The target was a DUF4920 domain-containing protein from Taibaiella: MMKKIILCSLLSASFGVVPAMAQTATAVSQAKVYGTVAPPVKPYSTHRLATIMQGQQSATLQLVGMAKEVCQKEGCWMTVGMDKRDGYDVLVKVKDHAFVLPKDITGRQVVVSGVVTQKTLSVAEQKHYLEDAGASREAIAKITEPKQVYEMEAVGVAVN

The starting binder was a nanobody (VHH), numbered sequentially along its chain: QVQLVESGGGLVQPGGSLRLSCAASGFTLSGPVMGWFRQDPGKEREFVAALLIAYGLTAYADSVKGRFTISRDNAKNTLYLQMNNPKPEDTAVYYCARRGEFSMSPRPEEYDYWGQGTQVTVSS

Co-folded model of the target and the binder:
Amino acid sequence: MMKKIILCSLLSASFGVVPAMAQTATAVSQAKVYGTVAPPVKPYSTHRLATIMQGQQSATLQLVGMAKEVCQKEGCWMTVGMDKRDGYDVLVKVKDHAFVLPKDITGRQVVVSGVVTQKTLSVAEQKHYLEDAGASREAIAKITEPKQVYEMEAVGVAVN
Amino acid sequence: QVQLVESGGGLVQPGGSLRLSCAASGFTLSGPVMGWFRQDPGKEREFVAALLIAYGLTAYADSVKGRFTISRDNAKNTLYLQMNNPKPEDTAVYYCARRGEFSMSPRPEEYDYWGQGTQVTVSS
Repeated sequence: MMKKIILCSLLSASFGVVPAMAQTATAVSQAKVYGTVAPPVKPYSTHRLATIMQGQQSATLQLVGMAKEVCQKEGCWMTVGMDKRDGYDVLVKVKDHAFVLPKDITGRQVVVSGVVTQKTLSVAEQKHYLEDAGASREAIAKITEPKQVYEMEAVGVAVN
Repeated sequence: QVQLVESGGGLVQPGGSLRLSCAASGFTLSGPVMGWFRQDPGKEREFVAALLIAYGLTAYADSVKGRFTISRDNAKNTLYLQMNNPKPEDTAVYYCARRGEFSMSPRPEEYDYWGQGTQVTVSS
């Protein structure tokens, strides 16, 4: 009974192979998933982060944006930002190297599941980046304030 | 296939301005670091400016500080070098370059992609 239903329903999967593939295609072909994508909470765009992160150092959320740069060496990070000029990119790192990002997703919309953290780049840390760049002592001395940035550790990424 | 293409070079008068552009093809402009270098004939490439994209941090060679500005337009996928008040010693071929490490560097051997260069000539 179940075997015939499964065979007929694999063939209603066949009637449905196209419609079951279409149903599967609706869910799967519009998004390729890497890692573990958490059940949907309303995704936030990157320009909302300052408001969302007000008063907290980290938040578990879904971030939606455009994949801008993807690590071409090991696929372990990307930048995600707005599709418009305004706003800024968020550095997304794959948590514990648990999965590899596809290297050919630049320009595609992504939904990232994970933890966003407010990171304060200390004056010392900023000076270190400029020292590595060979910046003058005068330029380095002009760094007098911490800089707030957002970073995200991803447990999953859906690519639309 | 990554390609970087510079444009906007040419002849400029001292004290004028010129804006160089660097467009990437085959990808969004790759960071994490983008830079500008320049080269006189017979010399090594000289650092001009770098941008650590995700943090918005910039660094400049002393010789161009206060006169040149590196920036990026995400919507156009384009890196710029705004050259204000150029001097005759700024005459060079200018290259944009990309570094795959999350740290800026003044050393050209640390950059893994390069454009073909654009000539800037500052008349005297």

All structures and changes in binding described here were computed, not measured.

The first mutant combined G31N in CDR1 with L52W in CDR2, and it ranked far worse than the starting design. Originally, the backbone of the binder's Gly31 hydrogen-bonded to the target's Glu69, while Leu52 rested against the target's Tyr129. The mutant could not be placed reliably on the target, so its contacts were unknown. Both substitutions added bulk and may have crowded the interface, but neither could be blamed individually.

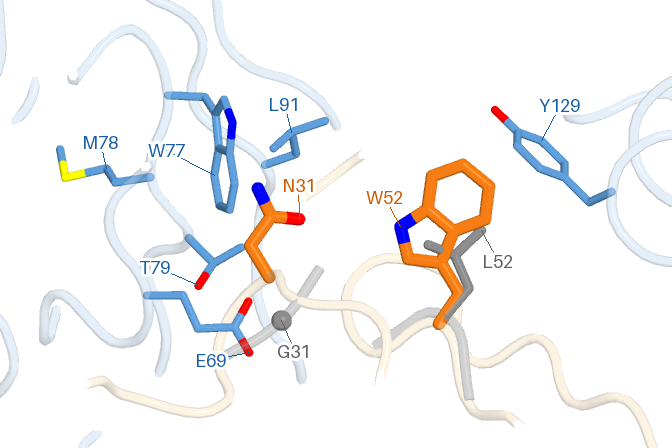
G31N and L52W are laid onto the earlier pose near target Glu69, Trp77 and Tyr129, with old side chains gray, new ones orange and target residues blue. In every panel, a dashed line is a polar contact in that particular model; some don't hold up in repeat predictions, and the text doesn't count them.

S103N, in CDR3, ranked better than the start and became the current lead. Serine had hydrogen-bonded to the target's Asp132. Asparagine kept that bond and also lay against Asp132 and nearby Tyr129, suggesting that its longer amide added contact while preserving the polar pairing. Elsewhere, binder Ile53 met target Asp89, and the bond from Gly31 to target Glu69 dropped out of this model.

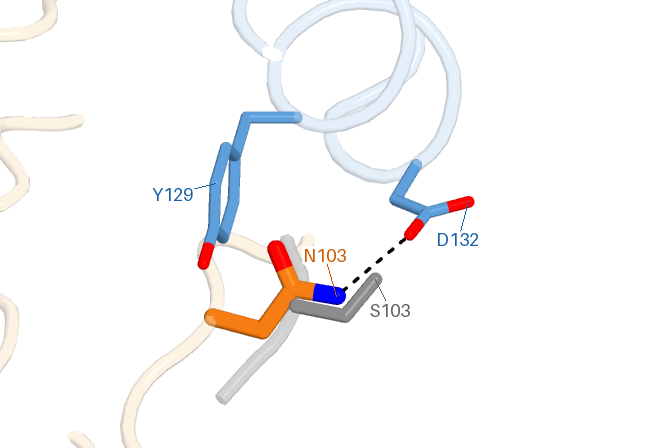
S103N is shown beside target Tyr129 and Asp132.

Changing the same position again, with N103V, gave a far poorer predicted binder. No dependable model of the complex emerged. Valine's branched hydrocarbon side chain cannot hydrogen-bond to the target's Asp132 as serine and asparagine had, which may explain the result. Asn103 stayed.

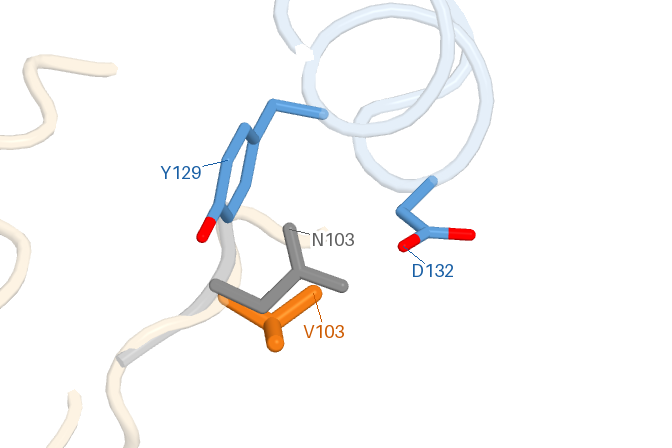
N103V is shown with target Tyr129 and Asp132.

The next mutant paired T28R in CDR1 with A54I in CDR2 and ranked better, so both were carried forward. Thr28 had only grazed the target's Met66, Lys68 and Asp83. The long, positive arginine formed a salt bridge with Asp83 and hydrogen-bonded to its backbone, although it also lay against the similarly charged Lys68. Ile54 touched target Asp89, as alanine had. Binder Phe27 and Ser30 gained contact with target Glu69, and Ser30 bonded to target Thr79, while binder Arg72 lost its salt bridge to Asp89. The new charge pair was a plausible source of the gain, but this mutant did not separate the substitutions.

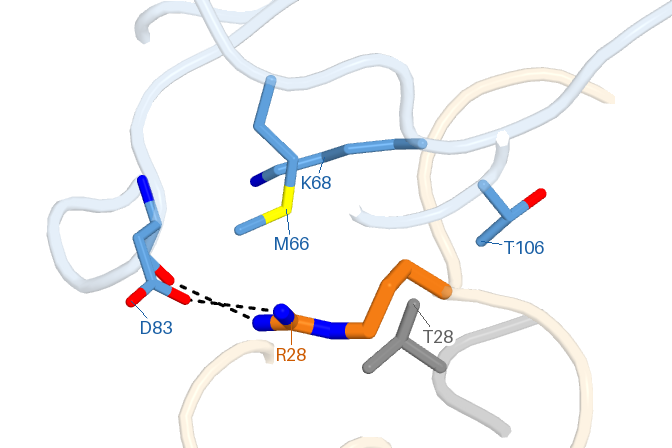
T28R is shown near target Met66, Lys68 and Asp83, with the old binder laid onto the new pose.

With L57V in CDR2, the design ranked worse than the current lead, and leucine was retained. Leu57 had reached the target's Gln126, Tyr129 and Lys147, whereas valine reached only Tyr129. Being a carbon smaller, valine may have offered too little nonpolar surface to the helix carrying Tyr129.

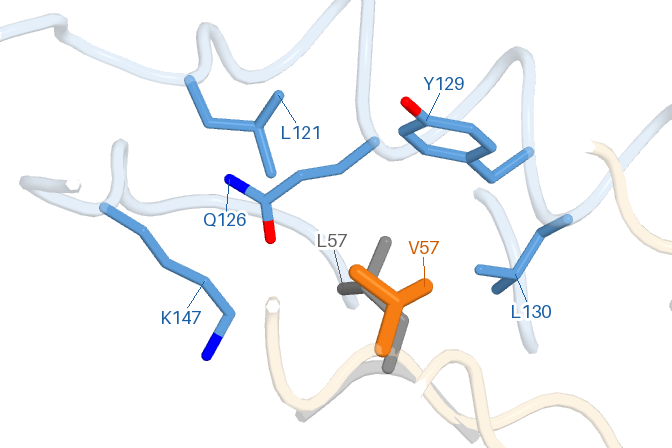
L57V is shown among target Gln126, Tyr129 and Lys147.

R28S also produced a poorer predicted binder. Serine still touched the target's Lys68, with a hydrogen bond between their backbones, but the salt bridge and hydrogen bond to target Asp83 were gone. Because only this position changed, the comparison supported a contribution from arginine itself: reaching Asp83 apparently outweighed the cost of sitting near another positive charge. Arg28 was kept.

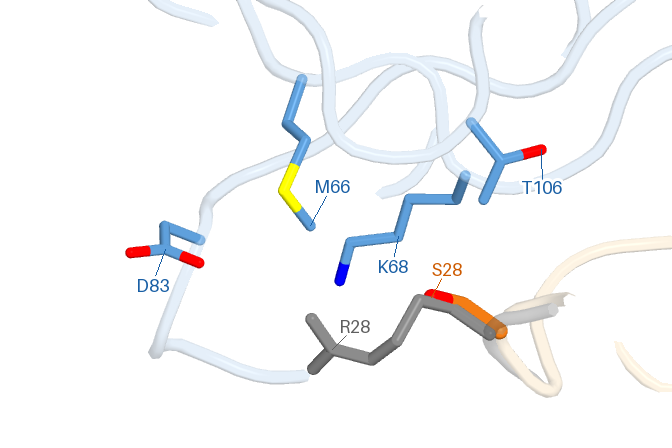
R28S is shown near target Lys68 and Asp83.

A mutant carrying E101W and N103K, both in CDR3, ranked far worse and was dropped. Glu101 had formed a salt bridge with the target's Lys73, and the tryptophan replacing it merely brushed target Trp77. Lys103 gained a salt bridge to target Asp132 and lay against Tyr129, residues that Asn103 only skimmed in the current lead. Binder Ser30 also lost some packing. Giving up the Lys73 pairing may have been the main cost, though a penalty from Lys103 could not be excluded.

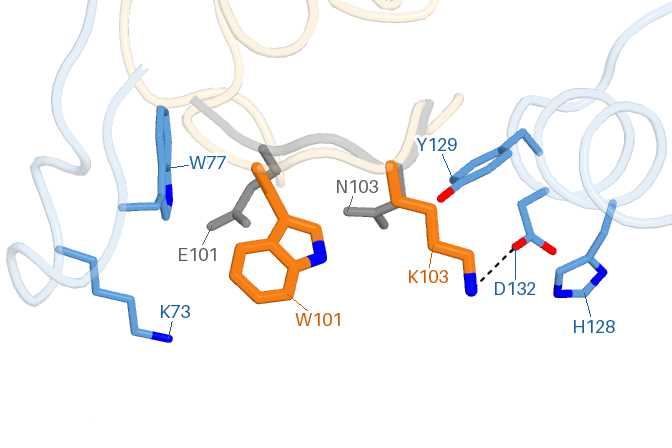
E101W and N103K are shown with target Lys73, Trp77, Tyr129 and Asp132.

Together, S30Y in CDR1 and R98Y in CDR3 made a much poorer predicted binder, and neither was kept. The small Ser30 had nestled among the target's Lys68, Glu69 and Thr79, hydrogen-bonding to Thr79 and Asp89 and, through its backbone, to Glu69. Tyrosine retained only packing against Glu69. Arg98 had formed a salt bridge with that same glutamate, whereas Tyr98 scarcely reached the target. Binder Phe27, Gly31 and Pro32 lost contacts with Glu69 too, suggesting that the whole arrangement around this acidic residue had been disturbed.

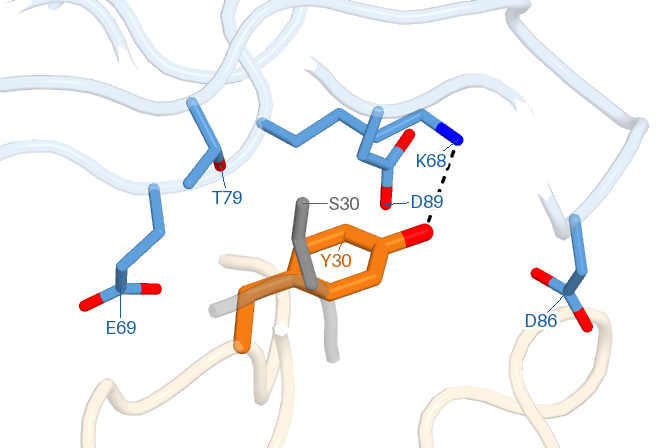
S30Y is shown among target Lys68, Glu69, Thr79 and Asp89.

The combination of L52I in CDR2 and F102L in CDR3 ranked far worse than the current lead. Leu52 had leaned on the target's Tyr129, and Phe102 on its Trp77 and Leu91. The mutant had no trustworthy pose to compare. Both substitutions preserved hydrophobicity, so shape probably mattered: isoleucine branches closer to the backbone than leucine, and leucine lacks phenylalanine's flat ring. Either could have been responsible, and both were discarded.

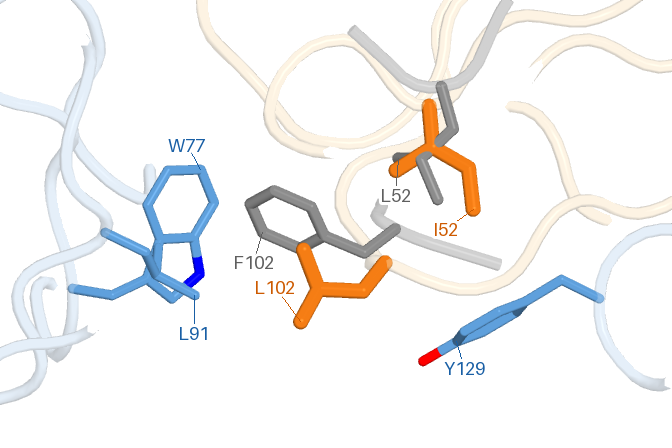
L52I and F102L are shown with target Trp77, Leu91 and Tyr129.

Y55W, in CDR2, was a far poorer predicted binder and was set aside. Tyr55 had laid its ring against the target's Leu121, Tyr129 and Val149 while hydrogen-bonding to Glu151. With tryptophan, the binder's placement became uncertain. The larger ring system lacks tyrosine's hydroxyl and presumably could not supply the same combination of packing and polar contact.

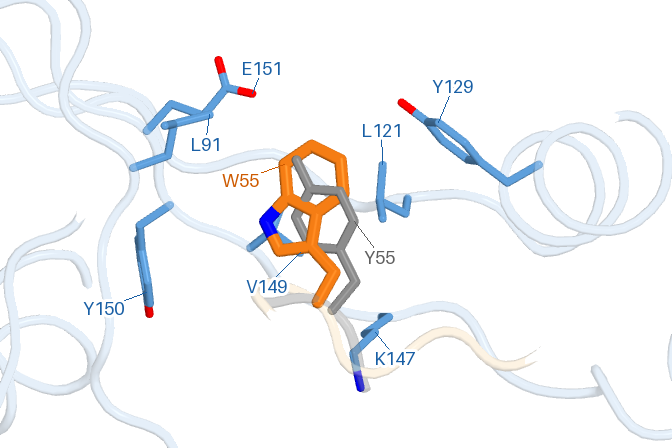
Y55W is shown among target Leu121, Tyr129, Val149 and Glu151.

Removing a CDR1 side chain through F27G made the design rank worse, leaving the current lead in place. Phe27 had rested on the target's Glu69, but glycine made no lasting contact. Nearby, Arg28 lost its packing against target Lys68, and Ser30 lost its hold on target Thr79. Glycine's flexibility may have loosened the loop that positioned these neighbors.

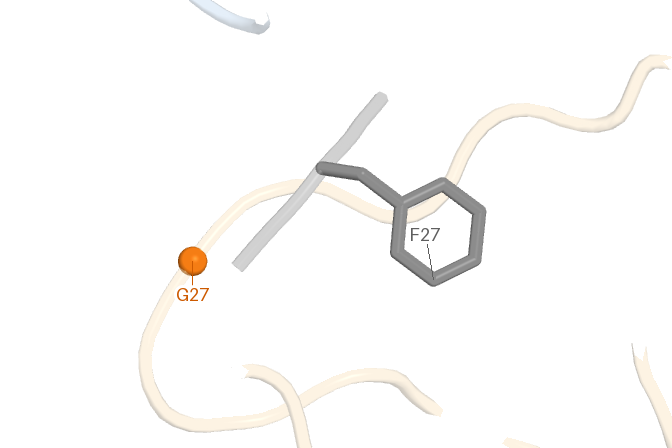
F27G is shown with the old binder laid onto the new pose and no target residue close enough to draw.

S105K, in CDR3, yielded a better predicted binder and became the current lead. Serine had hardly reached the target's Asp132 and Ala133, while the longer lysine settled against Asp132. A positive charge near that aspartate was plausibly favorable, although no salt bridge appeared. Binder Tyr55 also gained a hydrogen bond to target Lys119.

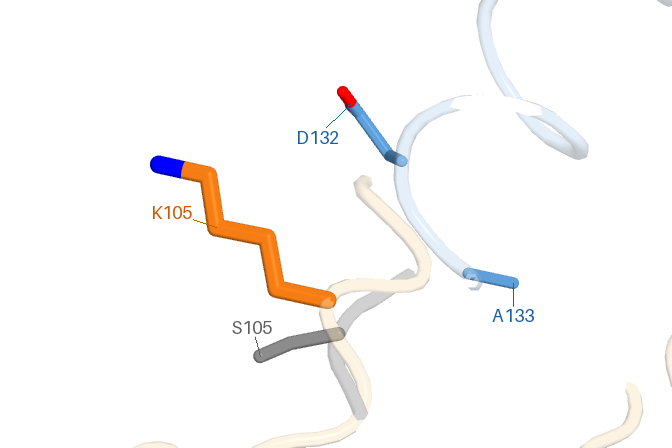
S105K is shown beside target Asp132 and Ala133.

Y55W was then combined with P106R in CDR3, and the mutant ranked far worse. Trp55 kept the packing against target Leu121, Tyr129 and Val149 and touched Glu151, but lost tyrosine's hydrogen bonds to Lys119 and Glu151. Where Pro106 had simply touched target Ala133, arginine contacted both Ala133 and Gly134 and bonded to their backbones. Binder Met104 gained contacts as well. These additions did not rescue the mutant, and neither substitution was kept.

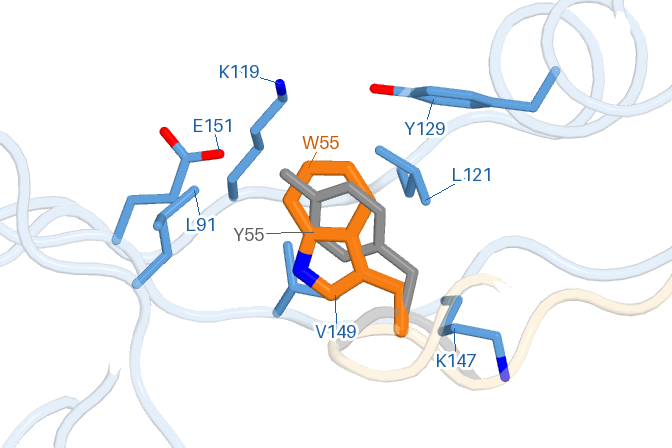
Y55W is shown with target Lys119, Leu121, Tyr129, Val149 and Glu151.

Made alone in the current lead, Y55W again ranked far worse. Tryptophan still lay against the target's Leu121, Tyr129 and Val149, without the hydrogen bonds to Lys119 and Glu151. This substitution was thus enough to cause a large predicted loss without P106R. Tyr55 stayed, its hydroxyl the likely reason for its advantage.

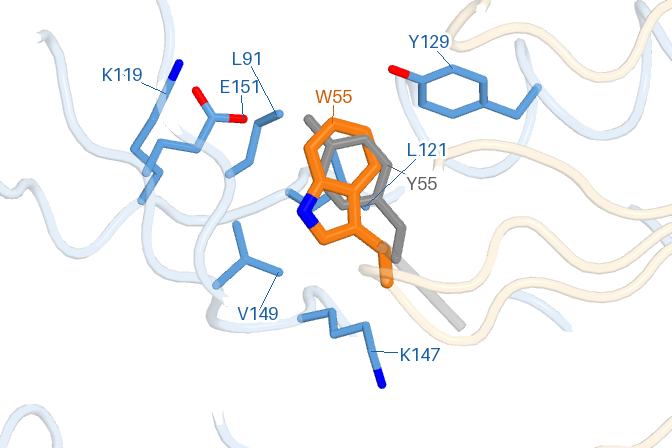
Y55W is shown near target Lys119, Tyr129 and Glu151.

A far poorer predicted binder came from pairing S30G with P32L in CDR1. Gly30 preserved the backbone bond to the target's Glu69 but gave up serine's packing and its hydrogen bonds to target Thr79 and Asp89. Leu32 touched target Glu69 and Trp77, as proline had, and added a backbone bond to Glu69. The missing hydroxyl could have mattered, as could extra loop flexibility from gaining glycine and losing proline. The current lead was unchanged.

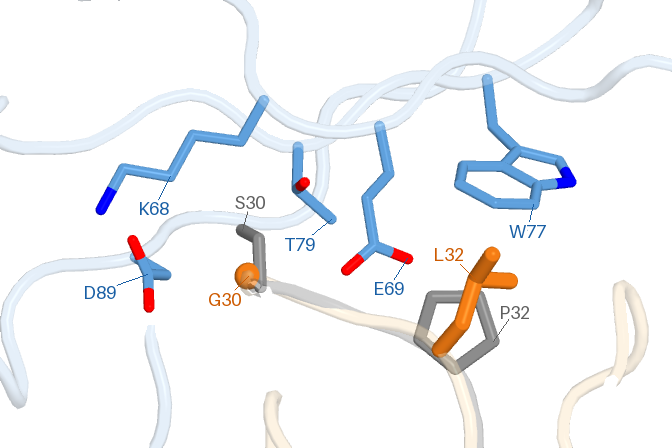
S30G and P32L are shown with target Glu69, Trp77, Thr79 and Asp89.

F27I and L57I together ranked better, and this mutant became the current lead. Ile27 maintained phenylalanine's contact with target Glu69. Ile57 touched only target Tyr129, where leucine had also reached Gln126 and Leu130. Elsewhere, Arg28 gained contact with target Thr106 and Ile54 with target Leu91, while Arg28 lost a backbone bond to target Lys68 and Ser30 its packing against Glu69. These contacts did not clearly explain the gain or assign it to either substitution. Valine at position 57 had likewise touched only Tyr129, yet had ranked worse.

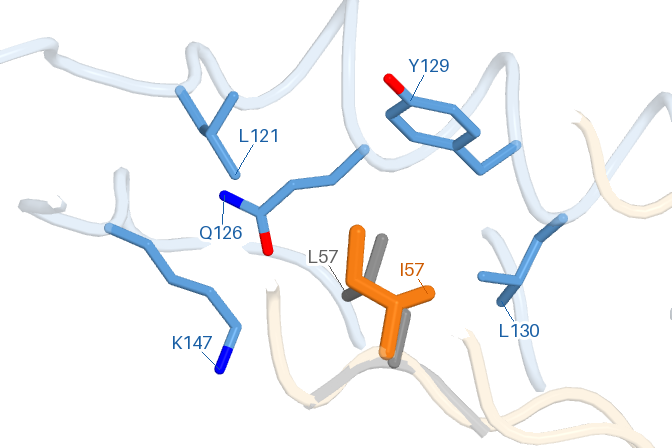
L57I is shown among target Gln126, Tyr129 and Leu130.

Introducing G31F and L52F gave a mutant that ranked far worse and was not kept. Gly31 had supplied its backbone bond to target Glu69, and Leu52 its contact with target Tyr129, but the mutant settled into no reliable pose. As with G31N and L52W, crowding was a reasonable guess, though which position resisted enlargement remained unresolved.

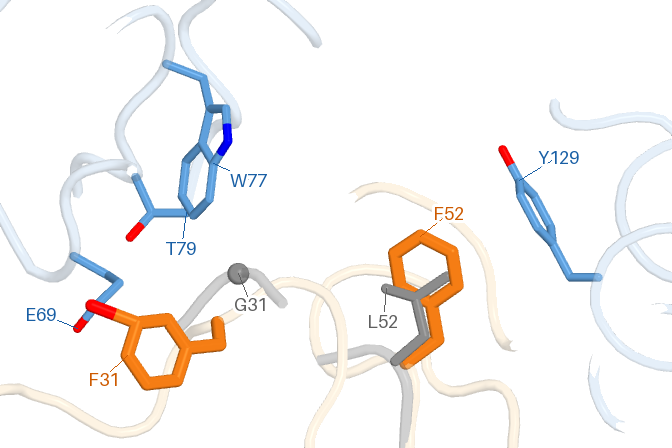
G31F and L52F are shown with target Glu69, Trp77, Thr79 and Tyr129.

The best design overall carried F27I, T28R, A54I, L57I, S103N and S105K, had a confidently predicted interface, and ranked far better than the start: QVQLVESGGGLVQPGGSLRLSCAASGIRLSGPVMGWFRQDPGKEREFVAALLIIYGITAYADSVKGRFTISRDNAKNTLYLQMNNPKPEDTAVYYCARRGEFNMKPRPEEYDYWGQGTQVTVSS

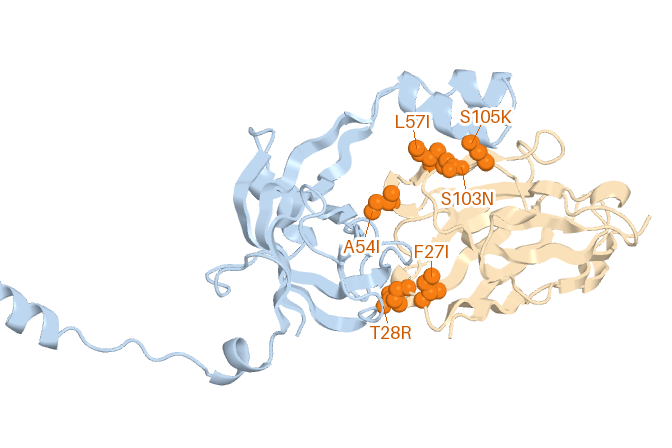
The final complex is shown with the target pale blue, the binder pale orange and the side chains that differ from the start as orange spheres.

Taken together, the predictions favored a binder that met the target's charged strand surface with well-placed polar groups. Target Glu69 was held by the backbones of binder Ser30 and Gly31 and by Arg98, while the small Ser30 side chain bonded to target Thr79 and Asp89. A long positive residue at position 28 suited target Asp83, and an acidic one at 101 paired with target Lys73. The binder's framework took part too, with Lys65 and Arg72 pairing with target Glu138 and Asp89, respectively, and Asn74 bonding to the target loop around Asp83.

For packing, the predictions favored particular shapes. The clearest preference was tyrosine at 55, combining a ring against target Leu121, Tyr129 and Val149 with a hydroxyl for Lys119 and Glu151. The best design also surrounded target Tyr129 with Leu52, Ile57 and Met104, covered target Trp77 and Leu91 with Pro32, Ile54 and Phe102, and kept a substantial hydrophobic side chain at 27. Near target Asp132, asparagine at 103 and lysine at 105 were favored, although Asn103 made little direct contact in later models.

The predictions argued against tryptophan at 55, valine at 57 or 103, glycine at 27 and serine at 28. With less certainty about individual positions, since the substitutions came in pairs, they also disfavored enlarging 31 and 52, reshaping Leu52 and Phe102, replacing Ser30, and trading the salt bridges at 98 and 101 for aromatic bulk.